Substitutions in a nanobody against an Alteromonadales acyltransferase

The target is an acyltransferase from Alteromonadales, shown here as a sequence that may be one domain of it: MIHYLVLVKRLLQKVFNSFLVRENCIKKNILISKGFNKSRKNTIRLVGSNIYFGKNCHVGANVTVSSFVMVASNVSFVGSDHDISNPDEVMFYSGRAEMRDIFLEDNVWIGHGAIVMDGVSVLEGSVVAAGSVVTKTFPKYSIIGGNPAKLIRSRL
The starting binder is a nanobody, numbered sequentially along the chain: QVQLVESGGGLVQAGGSLRLSCAASGFALSRVSVHWYRQAPGKEREWVAAISKDGGRTHYADSVKGRFTISRDNAKNTVYLQMNSLKPEDTAVYYCNVVLRVTGYTRKEYWGQGTQVTVSA

Backbone model:
């Protein structure tokens, strides 16, 4: 039995989220939980439909998200680090590296508390285990885990 | 001065092909991810495809997968969208889009003026 108050709450949440991410969250069936944080310097592109973000997700990089993507709570997309290439330069005063995009392809699940570094694509059908730190791209339909994350196995 | 210029649009019959170009000036297109969007009359702008900065990894909307191919030519500072098996539903103004770092913290989103694609039944 579906409770009418739950349905109304989800609709209002989608209206609010549509302003937050500048996307039609009702039409695209996008639900973003409380505590979603994106700095103004980063762009989020919710280009697919049927997208879920858990609580307290942080967007610190440019992210493009396709369809049927589940992002669990406390996931961070991290980028724009200080340049460390010159050891004679004080890092506090160094510039930032050029930003690289993160891509989440169709049918991706990002586990609770995972960190995804900029320049990474999480390819179609892949699962990122909870608490993982993903620093590179793995094949489609991968189960990825650890810090730094490694291929655990293929789903195929 | 940063500028994006789309070209290659036109009128084509259903089943036909077009190749769109997005030429950049004022910055190196190789340093950014490039996105294609389209907007049909009376509809919201929709994302079509992207090509990443690193490795040239490509991504497509479901509605165009298998029909459209995005590519780049860094020597010409240009990104292409090859559109095959065109349908009337592909009729739209097509835009390219980038996000550039203006300062260490500030960035700006840039759009071209667009190129019209019309697909007749």
Every structure described here is a computed model, and every gain, loss or lack of change is a computational estimate too, not a laboratory measurement.

Problem: S52 sits in CDR2, the second of the nanobody's three variable loops. The starting binder cannot be placed reliably on the target, so what this small, polar serine touches is unknown. S52W puts a large aromatic ring there. Does the extra surface help?

Solution: Predicted affinity decreases, and the starting binder remains the best design so far. The tryptophan version has no dependable placement either, so no contact accounts for the loss. Tryptophan is far bulkier than serine, and that bulk may be poorly tolerated here.

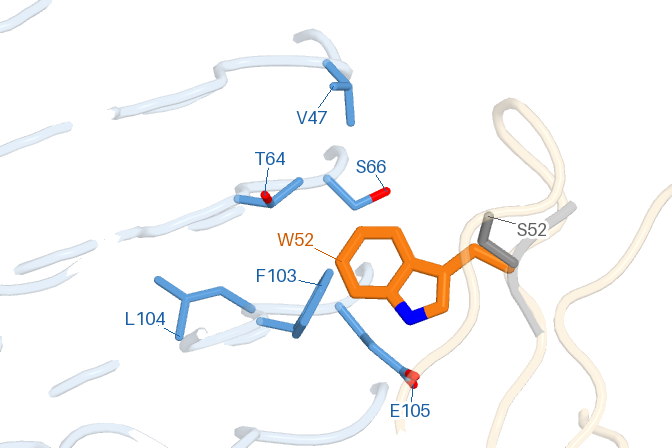
S52W in close-up, with the old side chain in gray, the new one in orange and target residues including V47, T64, F103 and E105 in blue; the old binder is laid onto the new pose. Only one of the repeated predictions is pictured each time, with dashes for its possible hydrogen bonds; the description keeps to bonds found in a majority of the models.

Problem: S52Y goes to the same CDR2 position, again from the starting binder, where the contacts of S52 are unresolved. Tyrosine is also aromatic, but it keeps a hydroxyl group, as serine has. Is that a better compromise between size and polarity?

Solution: Predicted affinity is lower again, and S52 stays. The model still gives no trustworthy position for the binder, so the contacts cannot explain the result. The feature shared by the two replacements is a big aromatic ring, which makes size a reasonable suspect, though not a proven one.

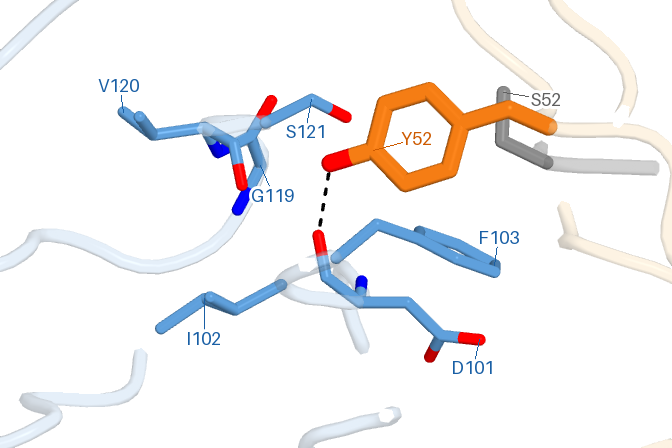
S52Y in close-up, with target residues D101, F103, G119 and S121 among those drawn.

Problem: H35 lies in CDR1, the first variable loop. Its partners in the starting binder are also unknown. H35R replaces a histidine ring with a longer side chain that carries a full positive charge. Can this position use the added reach and charge?

Solution: The substitution is expected to reduce affinity, so H35 is kept. No reliable pose emerges for the arginine version, and the lost or gained contacts cannot be listed. Arginine's greater length and charge may not suit the site, but that is only an inference from its chemistry.

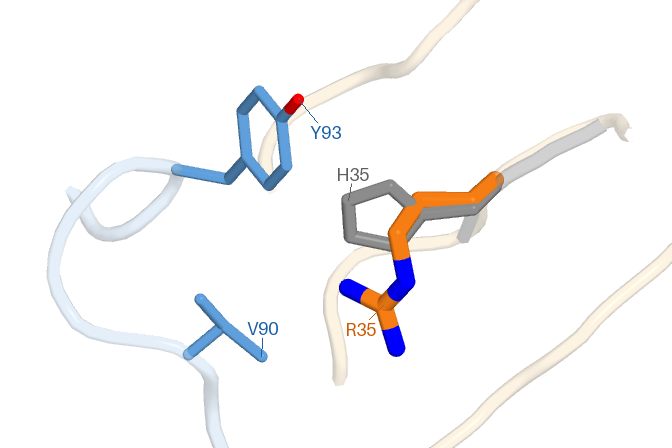
H35R in close-up, with target residues V90 and Y93 drawn and the old binder laid onto the new pose.

Problem: H59 is in CDR2, and its contacts in the starting binder cannot be read with confidence. H59V exchanges a polar aromatic ring for a smaller, greasy side chain. Is a hydrophobic residue the better choice?

Solution: Predicted affinity goes down, and the starting binder still leads. Valine's side chain cannot form hydrogen bonds as histidine's can, which may matter here. The uncertain placement of both versions leaves that idea untested.

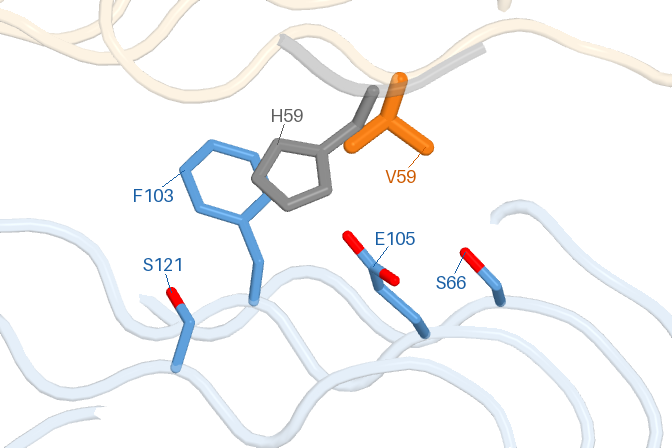
H59V in close-up, with target residues S66, F103, E105 and S121 drawn.

Problem: V99 belongs to CDR3, the third variable loop. What it touches in the starting binder is not resolved. V99K trades a compact hydrophobic side chain for a long, positively charged one. Does the target reward a charge at this point in the loop?

Solution: It does not appear to. Predicted affinity is lower with lysine, and valine is retained. As the lysine version cannot be placed dependably, there is no specific clash or lost contact to point to. The change from greasy to charged is the likeliest source of the trouble.

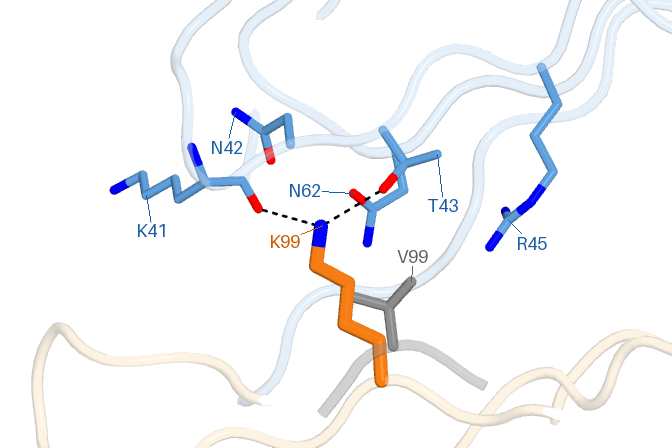
V99K in close-up, with target residues including K41, T43, R45 and N62 drawn.

Problem: S33, in CDR1, is another small, polar residue whose partners in the starting binder are unclear. S33H introduces a larger side chain that can still form hydrogen bonds. Does the position have use for a ring?

Solution: This substitution is predicted to reduce affinity, and S33 remains. The histidine version has no dependable pose, so the contacts are silent on the cause. Since histidine keeps the ability to hydrogen-bond, its larger size is one possible reason.

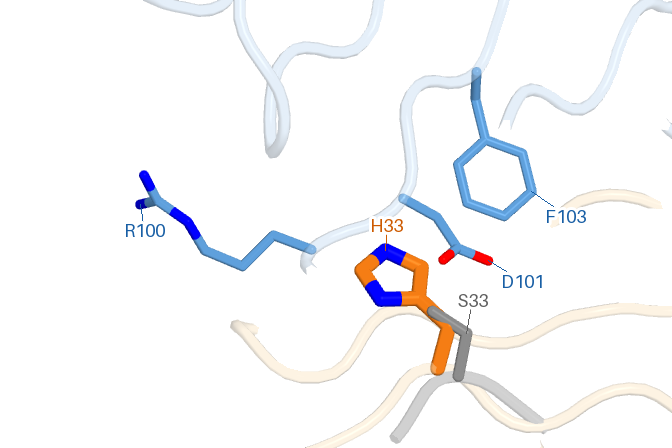
S33H in close-up, with target residues R100, D101 and F103 drawn.

Problem: R107 lies towards the end of CDR3. Its contacts in the starting binder are unresolved as well. R107G removes the whole side chain, and with it a positive charge. Is the arginine contributing, or is the loop better without it?

Solution: Predicted affinity increases, and R107G is carried forward as the best design so far. G107 now lies close to the target's R40 and K41, touching them only lightly. Both of those residues are positively charged, so removing the binder's own positive charge may ease a repulsion.

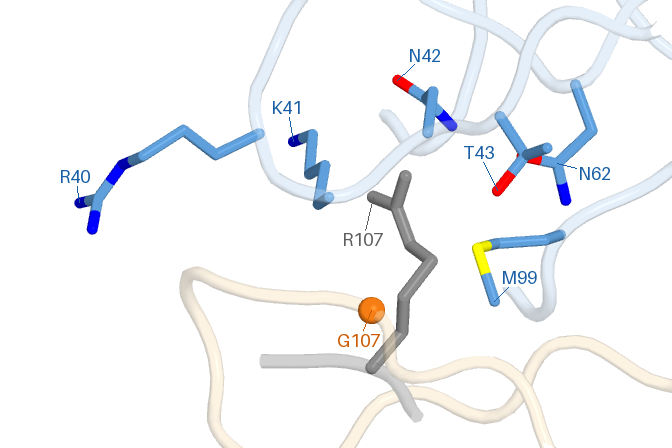
R107G in close-up, with target residues including R40, K41, T43 and M99 drawn.

Problem: T106 is the CDR3 neighbor of the new glycine. In the best design so far it makes slight contact with the target's R40 and K41. T106Y offers a much larger aromatic surface to the same basic patch. Does that surface earn its place?

Solution: Predicted affinity is essentially unchanged, so T106 stays. Y106 does rest more firmly against R40, as might be expected of a broad ring beside an arginine. The fuller contact brings no net predicted benefit, and the model does not show what offsets it.

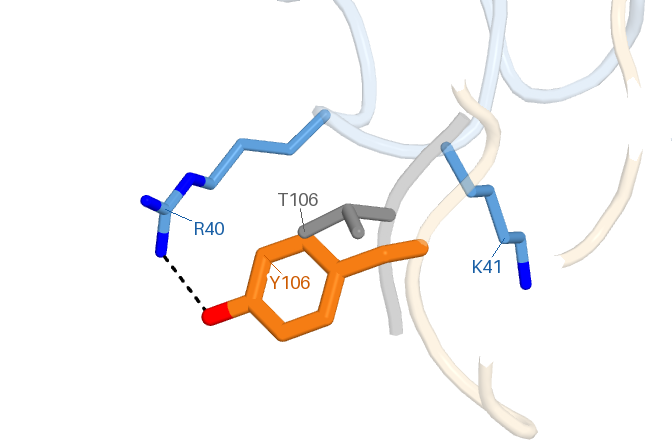
T106Y in close-up, with target residues R40 and K41 drawn.

Problem: D54, in CDR2, forms a salt bridge with the target's R100 in the best design so far. D54R reverses the charge at this position and lengthens the side chain. What happens when an acid facing a base becomes a base itself?

Solution: The substitution is expected to reduce affinity, and D54 is retained. R54 holds no stable contact with the target. The likely reason is simple electrostatics: aspartate attracts R100, whereas arginine carries the same charge and should be repelled by it.

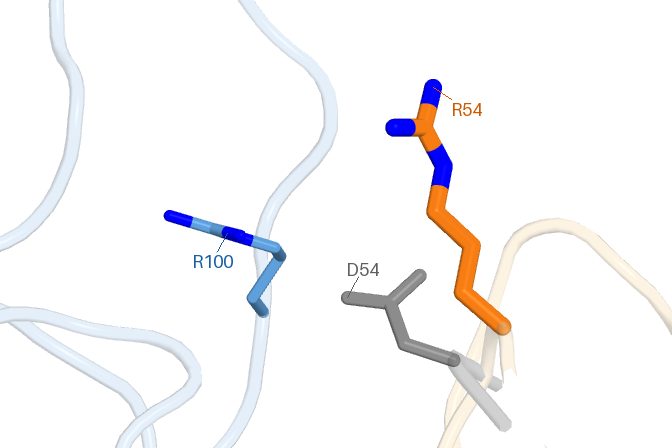
D54R in close-up, with target residue R100 drawn.

Problem: S33 in CDR1 returns, now with its surroundings visible. In the best design so far it hydrogen-bonds to the target's D101 and sits against it. S33L brings in a larger, purely hydrophobic side chain. Would greasy contact be worth more than the polar one?

Solution: Predicted affinity falls sharply, and serine is kept. With leucine in place, the model no longer finds a dependable arrangement of the two proteins. Leucine's side chain cannot hydrogen-bond to D101. It is also bulkier than serine, as is the histidine that lowered predicted affinity here earlier, so a small residue seems to fit best.

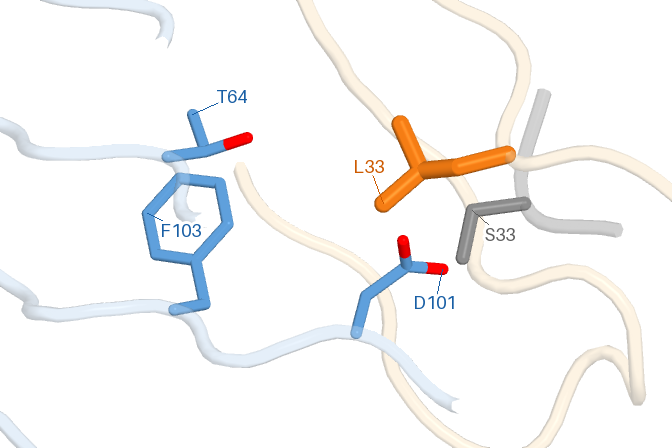
S33L in close-up, with target residues T64, D101 and F103 drawn.

Problem: H35 in CDR1 can also be examined properly now. It hydrogen-bonds to the target's R45 and packs against R45, T64 and F103. H35S keeps a polar group but removes the ring. Is polarity alone enough?

Solution: Predicted affinity is far lower, so H35 stays. The serine version has no reliable pose, and the contacts seen around histidine cannot be traced in it. Serine is probably too small to replace the surface that the ring lays against T64 and F103.

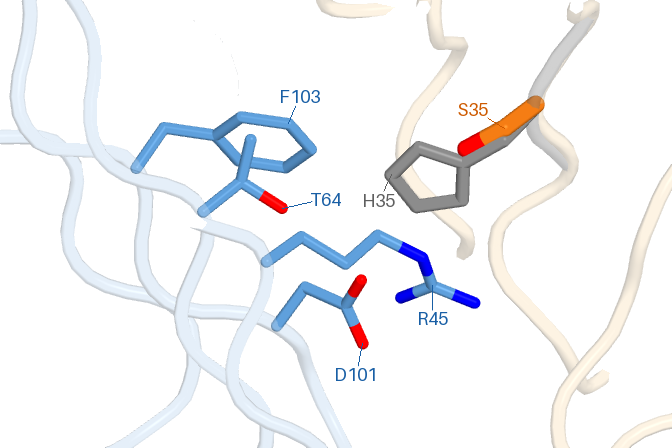
H35S in close-up, with target residues R45, T64, D101 and F103 drawn and the variant laid onto the earlier design's pose.

Problem: G104 sits in the middle of CDR3 and has no lasting contact with the target in the best design so far. G104P replaces the most flexible amino acid with the most constrained one. Does the loop gain from being stiffer, or does it need its freedom?

Solution: Predicted affinity is higher, and G104P joins R107G in the best design so far. P104 makes faint contact with the target's K41 and R96, which seems too little to explain the gain by itself. Proline's rigidity may help hold the loop in a suitable shape, though the contacts do not show this directly.

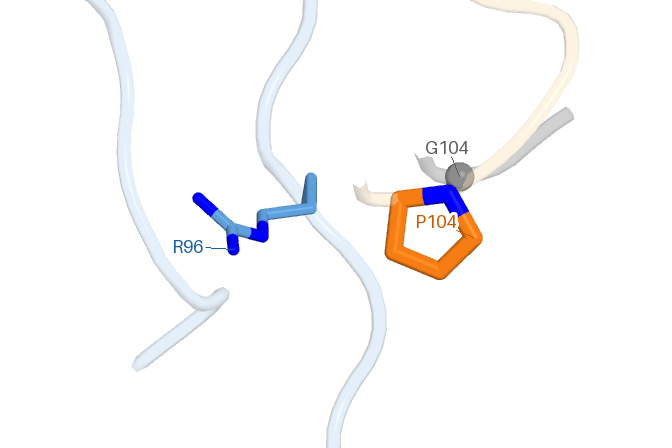
G104P in close-up, with target residue R96 drawn.

Problem: R57 is in CDR2 and packs against the target's T137 in the best design so far. R57H shortens the side chain and swaps arginine's full charge for a ring that is only weakly basic. Is the long, charged side chain needed?

Solution: Predicted affinity stays about level, and R57 is kept. H57 also packs against T137, which fits the lack of change. Elsewhere, the salt bridge between the binder's D54 and the target's R100 disappears from the model, yet its loss carries no visible predicted cost.

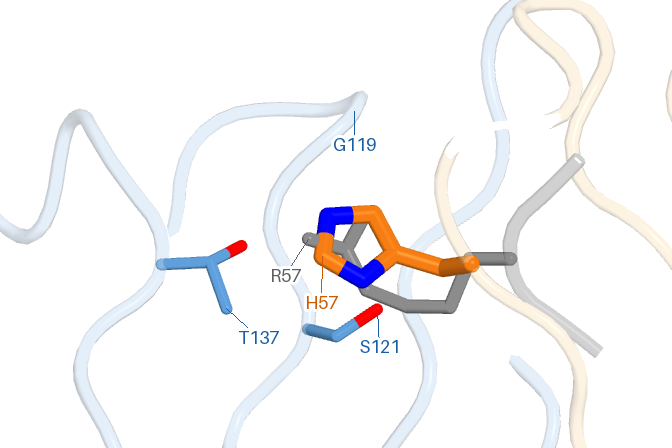
R57H in close-up, with target residues G119, S121 and T137 drawn.

Problem: H35 in CDR1 comes up again. In the best design so far it hydrogen-bonds to the target's R45 and D101 and packs against R45, T64 and F103. H35I keeps a fair amount of bulk but gives up polarity. Is packing alone enough?

Solution: Predicted affinity drops steeply, and histidine holds its place. The isoleucine version cannot be positioned with any confidence. Isoleucine can fill space, but its side chain cannot form the hydrogen bonds to R45 and D101, which is the probable weakness.

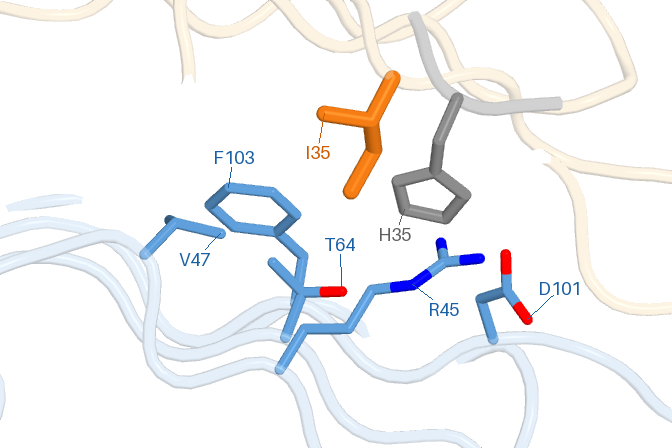
H35I in close-up, with target residues including R45, T64, D101 and F103 drawn.

Problem: V98, early in CDR3, only grazes the target's R45 in the best design so far. V98I is a gentle substitution that adds a single carbon to a hydrophobic side chain. Can that small extension strengthen the contact?

Solution: Predicted affinity shows no real change, and V98 remains. I98 brushes against R45 much as valine does. With similar chemistry and a similarly light contact, a neutral result is unsurprising.

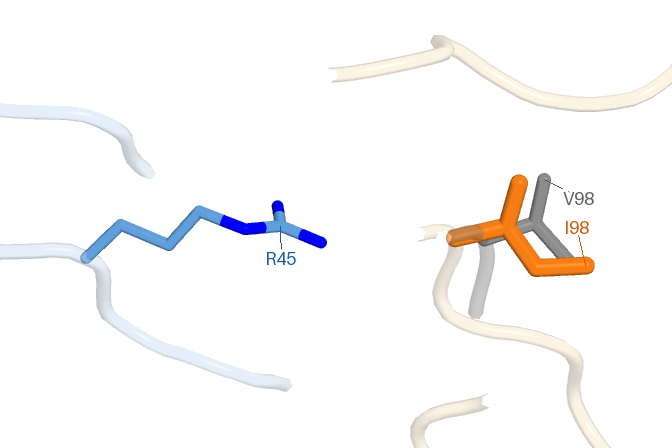
V98I in close-up, with target residue R45 drawn.

Problem: R57 in CDR2, still packed against the target's T137, is tested with a smaller replacement. R57T removes the charge and most of the length but keeps a polar hydroxyl. Can the interface do without the arginine's reach?

Solution: Predicted affinity is again nearly the same, and R57 stays. T57 makes only light contact with the target's S121. The binder's H59 gains a hydrogen bond to S121, while the D54 salt bridge with R100 and a backbone-to-backbone hydrogen bond between the binder's G107 and the target's R40 are lost. These gains and losses may roughly cancel.

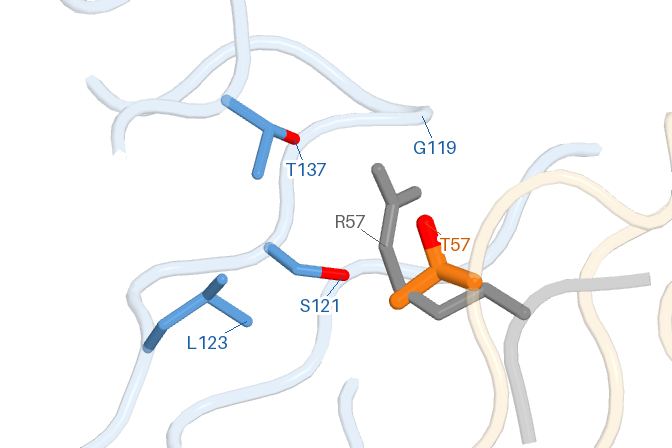
R57T in close-up, with target residues G119, S121, L123 and T137 drawn.

Problem: K53 in CDR2 forms a salt bridge with the target's E98 and also packs against the target's R100. K53E reverses its charge, giving up an attraction to E98 while offering one to R100. Which neighbor matters more?

Solution: Predicted affinity increases strongly, and K53E is carried forward with R107G and G104P as the best design so far. E53 packs against R100, where its negative charge should be welcome. Around it, the binder's W47 now packs against the target's T64, and R57 leaves T137 to pack against F103 and hydrogen-bond to the backbone of D101. The D54 salt bridge with R100 is gone, so the gain comes with a rearranged interface and not from one contact alone.

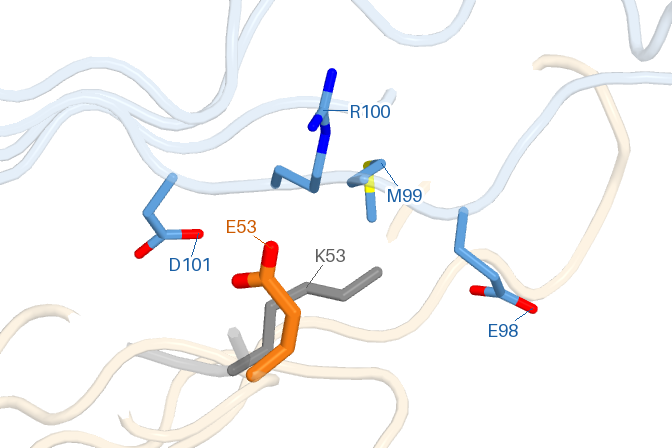
K53E in close-up, with target residues E98, M99, R100 and D101 drawn.

Problem: R57 has a richer set of partners in this new setting. Its side chain hydrogen-bonds to the target's S121 and to the backbone of D101 and G119, and it packs against F103 and G119. R57L keeps a medium-sized side chain but removes all polarity and charge. Can hydrophobic contact stand in for those bonds?

Solution: The substitution is expected to reduce affinity greatly, and R57 is retained. L57 merely skims S121. The binder also loses the packing of W47 on T64 and the hydrogen bond from H59 to S121. Leucine's side chain cannot form hydrogen bonds, which probably explains much of the loss. Histidine and threonine were neutral here, but they were tested before K53E, when R57 was only packing against T137.

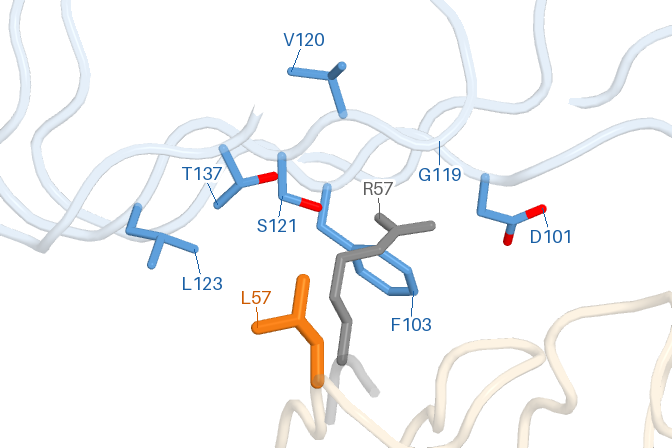
R57L in close-up, with target residues including D101, F103, G119 and S121 drawn.

No further substitutions were tried. The best design overall carries R107G, G104P and K53E, and its predicted affinity is far higher than that of the starting binder. Unlike the starting binder, it also has a confidently predicted interface.

The final design: QVQLVESGGGLVQAGGSLRLSCAASGFALSRVSVHWYRQAPGKEREWVAAISEDGGRTHYADSVKGRFTISRDNAKNTVYLQMNSLKPEDTAVYYCNVVLRVTPYTGKEYWGQGTQVTVSA

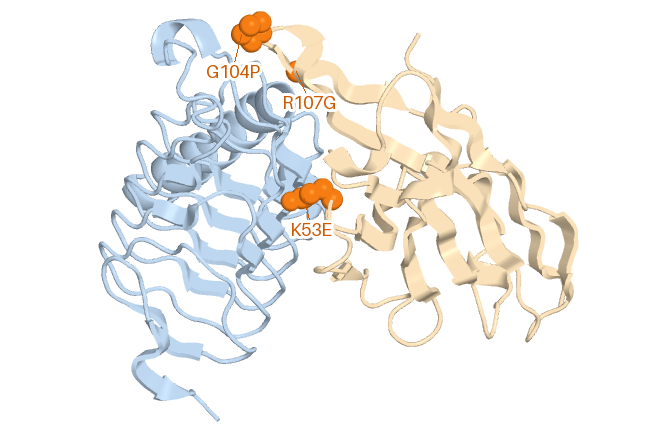
The whole final complex, with the target in pale blue, the binder in pale orange and the side chains that differ from the start shown as orange spheres.

What does this target want from a binder? The predictions favor a polar, closely fitted center. In CDR1, H35 combines hydrogen bonds to the target's R45 and D101 with packing on R45, T64 and F103. Arginine, serine and isoleucine all do worse there, so the position seems to need both a ring and hydrogen bonding, without a long charged chain. S33, beside D101, should stay small and polar, since both histidine and leucine lower predicted affinity.

CDR2 works best with acid near the target's R100. E53 gives the largest predicted gain, and arginine at position 54 is unfavorable. The D54 salt bridge itself looks dispensable, as it vanishes in designs that hold steady or improve. R57 should keep its hydrogen-bonding side chain in the final setting, where leucine is very costly; whether histidine or threonine would still be tolerated is unknown. H59 hydrogen-bonds to the target's E105 and S121 and packs on F103, which agrees with the loss seen for valine. Large aromatic residues at position 52 are best avoided, although the reason is not visible.

In CDR3, the predictions favor G107 over an arginine near the target's basic R40 and K41, and P104 over a flexible glycine. V99 packs on T43 and should stay hydrophobic instead of becoming lysine. Positions 98 and 106 tolerate the changes tried but gain nothing from them. R101 was never varied, yet it appears to be an important anchor: it hydrogen-bonds to S80 and to the backbone of A97, and packs on R96 and M99.

One blemish remains. The binder's D62 lies close to the target's D106, and two negative charges should repel. A neutral or basic residue there is a sensible idea, but an untested one.